# Substitutions in an antibody Fv against a BolA family transcriptional regulator

The target, a BolA family transcriptional regulator from Gammaproteobacteria: MNEQDLMQRIKEIYPDAEISVAGESCSFEVNVTTPAFADMKSLQRQRSILTLFNQEIASGELHALTIRAKTPDEVAAS

The starting Fv, with heavy (HC) and light (LC) chains each numbered sequentially: VH: EVKLQESGAELVKPGASVKLSCKASGYTSTEYDYDWVKQRPGQGLEWIGNIEGSSGKINYNEKFKNKATLTVDTSSSTAYMQLSSLTSDDSAVYYCARDELIIIRGKFKDYYFWGQGTSVTVSS VL: DIVMTQSQKFMSTSVGDRVSITCKASQNVIGLLSWYQQKPGKSPKPLIYWAGNRKTGVPDRFTGSRSGTDFTLTISNVQSEDLADYFCEQDFLKHNTFGAGTKLELK

Predicted structure:
Amino acid sequence: MNEQDLMQRIKEIYPDAEISVAGESCSFEVNVTTPAFADMKSLQRQRSILTLFNQEIASGELHALTIRAKTPDEVAAS
Amino acid sequence: EVKLQESGAELVKPGASVKLSCKASGYTSTEYDYDWVKQRPGQGLEWIGNIEGSSGKINYNEKFKNKATLTVDTSSSTAYMQLSSLTSDDSAVYYCARDELIIIRGKFKDYYFWGQGTSVTVSS
Amino acid sequence: DIVMTQSQKFMSTSVGDRVSITCKASQNVIGLLSWYQQKPGKSPKPLIYWAGNRKTGVPDRFTGSRSGTDFTLTISNVQSEDLADYFCEQDFLKHNTFGAGTKLELK
Repeated sequence: MNEQDLMQRIKEIYPDAEISVAGESCSFEVNVTTPAFADMKSLQRQRSILTLFNQEIASGELHALTIRAKTPDEVAAS
Repeated sequence: EVKLQESGAELVKPGASVKLSCKASGYTSTEYDYDWVKQRPGQGLEWIGNIEGSSGKINYNEKFKNKATLTVDTSSSTAYMQLSSLTSDDSAVYYCARDELIIIRGKFKDYYFWGQGTSVTVSS
Repeated sequence: DIVMTQSQKFMSTSVGDRVSITCKASQNVIGLLSWYQQKPGKSPKPLIYWAGNRKTGVPDRFTGSRSGTDFTLTISNVQSEDLADYFCEQDFLKHNTFGAGTKLELK
């Protein structure tokens, strides 16, 4: 699993998202910023991204995925 | 296992308010929401809204934003819903549900749990 | 709001049969769809989450599947205790919305 694969899968769901990825091999931190999150509960933002990697989580190929999912307004307010 | 205990049945007069409670136990996650759902007799389910347990952020169905007020007391693990200006249309069973996200050994744990429901009857 | 359509209001079956209950989303919900069982006087019982994952304690005869925005709950080897109402729910981009339900009954 590489950074490009992570970003591509997320972009298929959230094509207008700004995405940054950190980490390596089996542990990643992902920041996703999109106005699409405004109509979503925080827990469901995480689920929408986690479901893209069910196979890798189940196989153990992906050990940790930390997701920070915010709207542009939420990022500006921090 | 997460368990939700909702408050007892309510018989109330039109125009009154009622506050329903939902006490949680057996949970292990710090990432959780409480959902509230309405079901009139013989009818389907309507989502009222949710409250995020850690942040206190509230999301209302527009239909219910002037009817329901959601709160949570984290110290007692109890979610509340107040229904105001009651009418006969508010007579229903009201469910709370607790939504959690937990991952253990590459598997998601059971993370959506329902209370037994609270019957509210608004009578003239 | 995302509309969840269960076109079958009633389905007749016999014990031992295989039945499929359908639910269609009005837009992409990316598989964040749940199935519930409800019997009279009882709260909804979660069966399936994320379109295809069974909740703990749900028999293997219940399976969920997805094709785009079309979702299916399949009950193989129907038992008498499976006679109930079945609802889908989406919890993705909009307020949570439920299908109107499908009542499974004996022929």

All structures are computed rather than measured, so every effect on binding is a prediction.

## Step 1: HC arginine 105 to glycine, LC isoleucine 30 to leucine

This pair is predicted to stabilize the complex and becomes the running best. HC position 105 has no lasting contact in either form, and LC Leu30 rests against target Ile13 and Ser48 as isoleucine did. The benefit may be indirect, since contacts appear elsewhere, including a hydrogen bond from the LC Leu93 backbone to target Gln44.

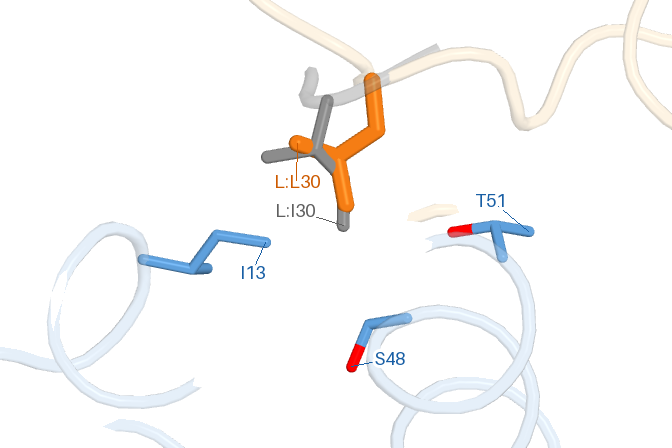
LC isoleucine 30 (gray) to leucine (orange), with target Ile13, Ser48 and Thr51 (blue). These views use one predicted model apiece and draw its polar contacts as dashes; the text counts only contacts that most of the models share.

## Step 2: HC serine 54 to asparagine, LC aspartate 91 to histidine

Predicted binding is reduced, and neither substitution is kept. LC Asp91 forms salt bridges with target Lys41 and Arg47 and a hydrogen bond with Gln44, whereas histidine only grazes Lys41 and Gln44. HC position 54 stays out of steady contact, so the lost negative charge is the likelier cause.

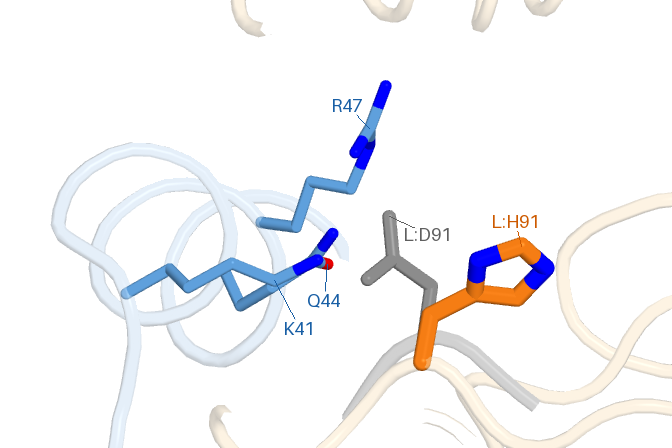
LC aspartate 91 to histidine, with target Lys41, Gln44 and Arg47.

## Step 3: HC glutamate 31 to asparagine, HC isoleucine 103 to phenylalanine

This design is expected to be a stronger binder, and both substitutions carry forward. HC Ile103 had no stable partner, but phenylalanine lies against target Leu50, Ile57, Leu62, His63, Ala64 and Leu65, a largely nonpolar patch suited to a broad ring. HC Gly105 and Gly106 gain backbone hydrogen bonds with target His63. HC Asn31 also hydrogen-bonds to target Gln46, where glutamate merely brushed Ser42 and Leu43, so the credit may be shared.

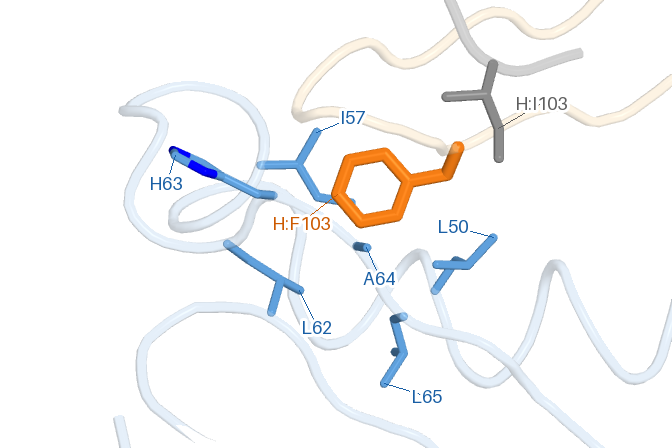
HC isoleucine 103 to phenylalanine, with target Leu50, Ile57 and Leu62 through Leu65.

## Step 4: HC glutamate 100 to aspartate, HC phenylalanine 108 to methionine

The variant comes out behind in the prediction and is dropped. The shorter HC Asp100 loses faint contacts with target Leu43 and Arg47, while flexible HC Met108 gives up the ring's packing against target Ile57. Either loss could matter.

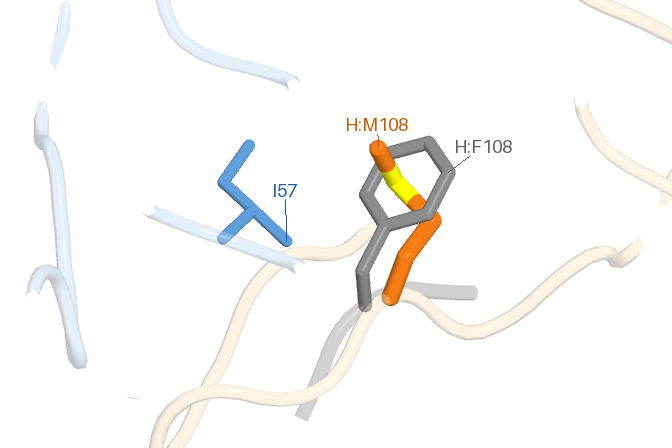
HC phenylalanine 108 to methionine, with target Ile57.

## Step 5: HC asparagine 59 to aspartate, LC leucine 93 to histidine

Together these are predicted to be harmful, and the running best stands. LC Leu93 sits against target Met40, but the more polar histidine only skims Asp39 and Gln44. Despite its charge, HC Asp59 loses asparagine's marginal contact with target Lys41.

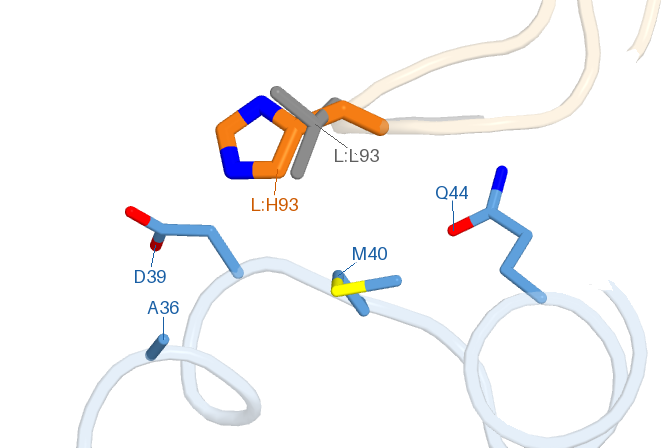
LC leucine 93 to histidine, with target Ala36, Asp39, Met40 and Gln44.

## Step 6: HC asparagine 50 to tyrosine, HC phenylalanine 103 to asparagine

Predicted binding is greatly reduced, so both are discarded. Small, polar HC Asn103 leaves the whole patch that phenylalanine covered, and HC Gly105 loses its bond to target His63. HC Tyr50 packs more closely against target Lys41, which also gains salt bridges, but these apparently cannot compensate.

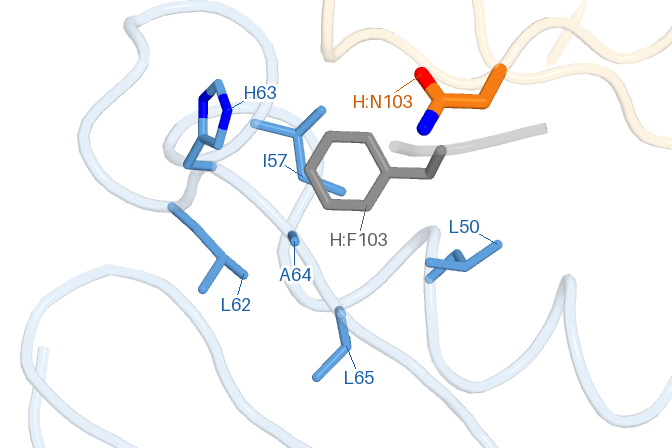
HC phenylalanine 103 to asparagine, with target Leu50, Ile57 and Leu62 through Leu65.

## Step 7: HC leucine 101 to aspartate, HC glycine 105 to valine

Predicted binding is essentially unchanged, and the running best stays. HC Asp101 surrenders leucine's packing against target Gln46 and Leu50, while HC Val105 trades a backbone bond with target His63 for packing. New contacts from HC Glu100 and Tyr111 to target Arg47 may offset the losses.

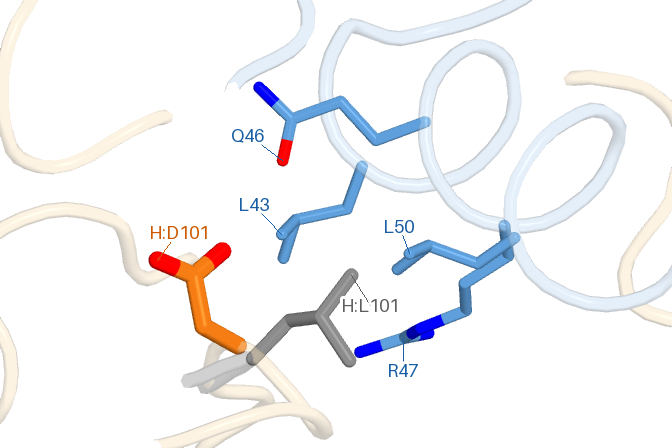
HC leucine 101 to aspartate, with target Leu43, Gln46, Arg47 and Leu50.

## Step 8: HC aspartate 35 to serine, LC phenylalanine 92 to glutamate

The pair is predicted to destabilize the complex severely and is rejected. LC Phe92 nestles against target Met40 and Ser48, whereas glutamate makes only glancing contacts, probably because a charge suits the methionine surface poorly. HC Ser35 loses a faint contact with target Lys41.

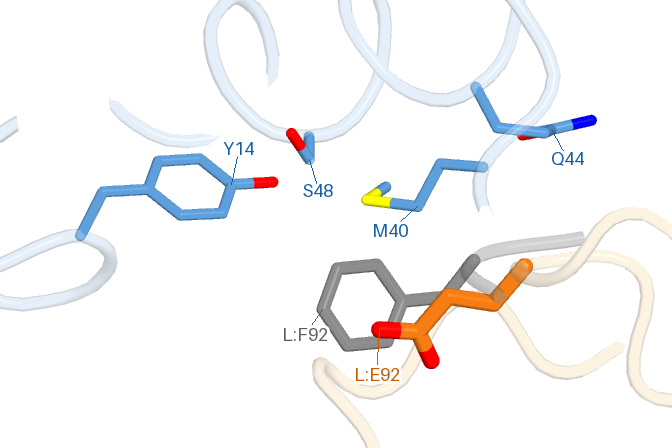
LC phenylalanine 92 to glutamate, with target Tyr14, Met40, Gln44 and Ser48.

## Step 9: LC glycine 52 to serine, LC leucine 93 to methionine

This design comes out ahead in the prediction and becomes the running best. The contacts do not explain why. LC position 52 has no steady partner before or after, and LC Met93 replaces packing against target Met40 with light contacts to Asp39, Met40 and Gln44.

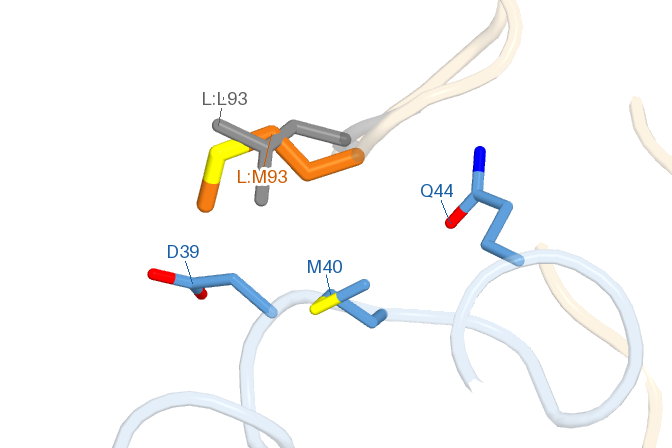
LC leucine 93 to methionine, with target Asp39, Met40 and Gln44.

## Step 10: HC tyrosine 34 to isoleucine, HC phenylalanine 108 to leucine

Predicted binding is improved, and both are kept. HC Leu108 preserves the packing against target Ile57 that methionine lost, so this contact needs no ring. Neither residue at HC position 34 steadily engages the target, and no new contact accounts for the gain.

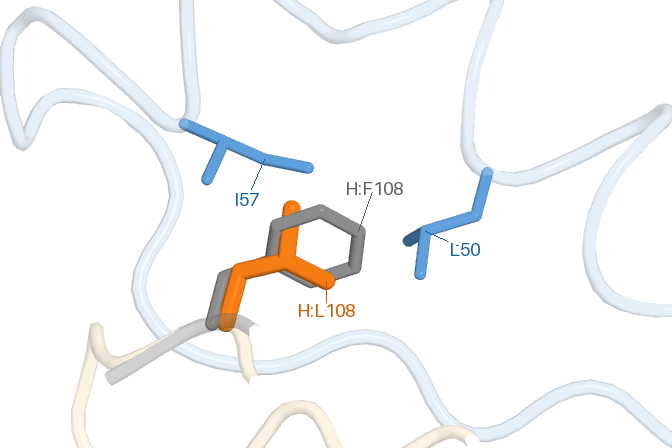
HC phenylalanine 108 to leucine, with target Leu50 and Ile57.

## Step 11: HC leucine 108 to tryptophan, LC lysine 94 to isoleucine

The result is expected to be a much weaker binder and is set aside. HC Trp108 leaves target Ile57 for Leu50 and Asn54, and HC Phe103 loses target Leu50, suggesting competition between the rings. LC Ile94 keeps lysine's backbone bonds and adds packing against target Asp39, Met40 and Lys41, so extra contact alone is a poor guide.

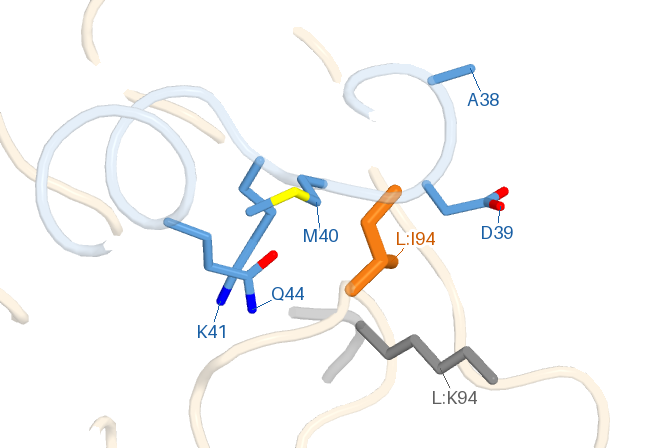
LC lysine 94 to isoleucine, with target Ala38 through Lys41 and Gln44.

## Step 12: HC leucine 108 to tryptophan, LC methionine 93 to leucine

This combination is predicted to destabilize the complex and is not kept. LC Leu93 restores packing against target Met40, but HC Trp108 again shifts from target Ile57 to Leu50, while HC Phe103 loses target Leu50, Leu62 and His63. The repetition supports crowding by the bulky indole.

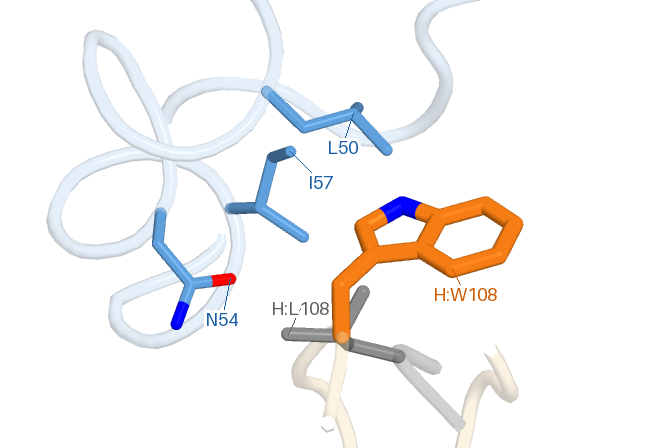
HC leucine 108 to tryptophan, with target Leu50, Asn54 and Ile57.

## Step 13: HC phenylalanine 103 to tyrosine, LC phenylalanine 92 to asparagine

The variant falls far behind in the prediction and is dropped. HC Tyr103 hydrogen-bonds to the target Leu65 backbone but retains packing only with Ala64 and Leu65. LC Asn92 scarcely reaches target Met40 and loses Ser48. Both sites shed nonpolar contact, so neither can be blamed alone.

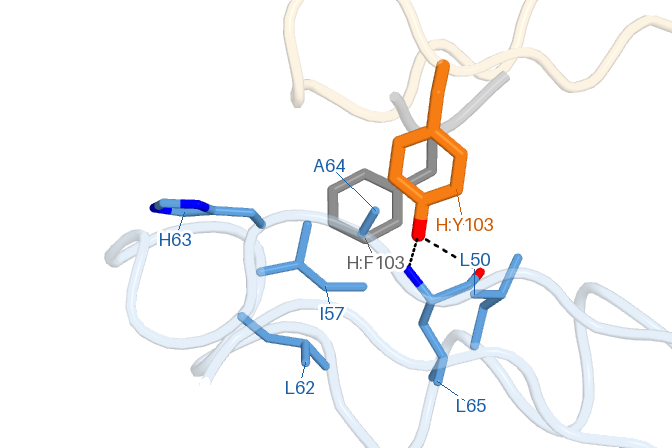
HC phenylalanine 103 to tyrosine, with target Leu50, Ile57 and Leu62 through Leu65.

## Step 14: HC aspartate 33 to methionine, LC phenylalanine 92 to valine

Jointly these are predicted to be very harmful, and neither carries forward. HC Met33 keeps contact with target Leu43 and adds Lys41. LC Val92 gains a backbone bond with target Lys41 but loses Met40 and Ser48, suggesting that this site needs size as well as hydrophobicity.

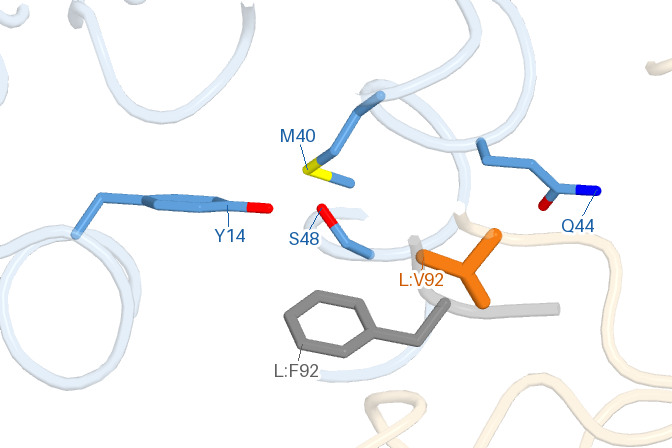
LC phenylalanine 92 to valine, with target Tyr14, Met40, Gln44 and Ser48.

## Step 15: LC leucine 32 to phenylalanine, LC phenylalanine 92 to tyrosine

A weaker binder is expected, so the running best holds. LC Phe32 meets target Arg47, Ser48 and Thr51 as leucine did, although HC Leu101 and Phe103 both lose target Leu50. LC Tyr92 loses target Ser48 but keeps Met40, perhaps explaining a milder setback than with nonaromatic replacements.

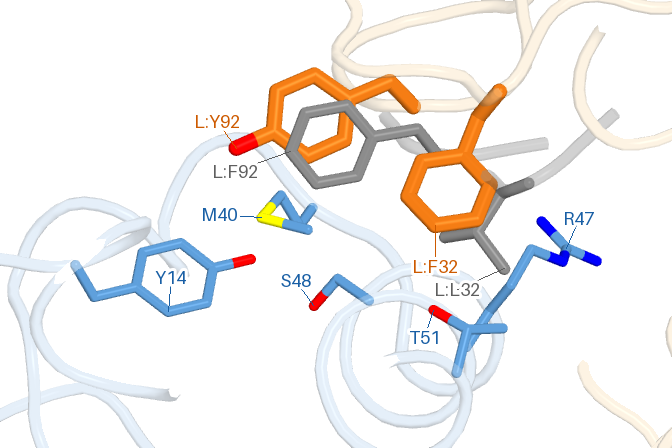
LC leucine 32 to phenylalanine and phenylalanine 92 to tyrosine, with target Tyr14, Met40, Arg47, Ser48 and Thr51.

## Step 16: LC tryptophan 50 to histidine, LC phenylalanine 92 to asparagine

Predicted binding is sharply reduced, and both are rejected. LC Trp50 spans target Leu50, Thr51 and Asn54, whereas the smaller histidine settles against Arg47. LC Asn92 again forfeits packing with target Met40 and Ser48. Both losses plausibly contribute.

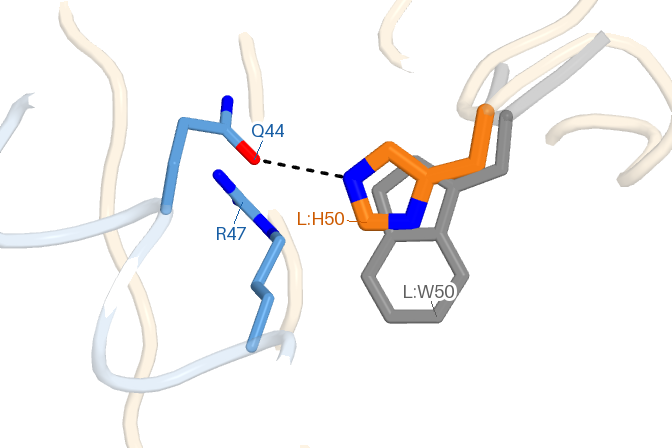
LC tryptophan 50 to histidine, with target Gln44 and Arg47 and the earlier binder superimposed on the new pose.

## The resulting design and what the predictions favor

The overall best is the design from step 10, which is expected to be a far stronger binder than the start. It carries HC Asn31, Ile34, Phe103, Gly105 and Leu108, with LC Leu30, Ser52 and Met93.

Its sequence: VH: EVKLQESGAELVKPGASVKLSCKASGYTSTNYDIDWVKQRPGQGLEWIGNIEGSSGKINYNEKFKNKATLTVDTSSSTAYMQLSSLTSDDSAVYYCARDELIFIGGKLKDYYFWGQGTSVTVSS VL: DIVMTQSQKFMSTSVGDRVSITCKASQNVLGLLSWYQQKPGKSPKPLIYWASNRKTGVPDRFTGSRSGTDFTLTISNVQSEDLADYFCEQDFMKHNTFGAGTKLELK

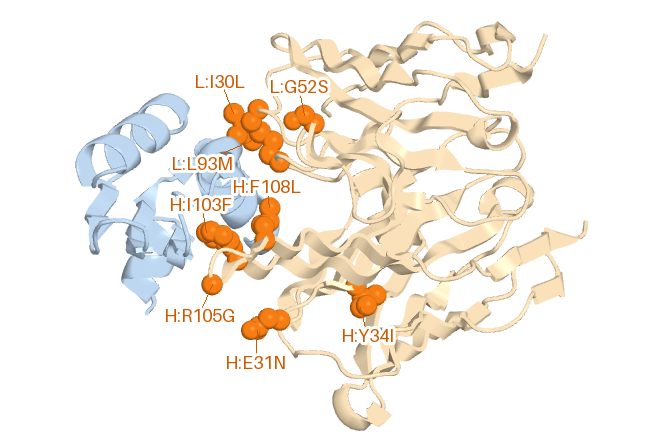
The final complex, with the target pale blue, the binder pale orange and substituted side chains as orange spheres.

The predictions favor aromatic anchors: HC Phe103 on the target patch formed by Leu50, Ile57 and Leu62 through Leu65, LC Phe92 on target Met40 and Ser48, and probably LC Trp50 along the helix bearing target Thr51. They also favor an acid at LC position 91 facing target Lys41 and Arg47, the latter also paired with HC Asp99 and Asp110. Leucine at HC position 108 appears to suit target Ile57, while HC positions 101 and 105 tolerate at least one joint change.

Because substitutions come in pairs, these assignments remain inferences. The predictions argue against shrinking the aromatic anchors or making them more polar, removing the charge of LC Asp91, and crowding HC Phe103 with tryptophan at HC position 108.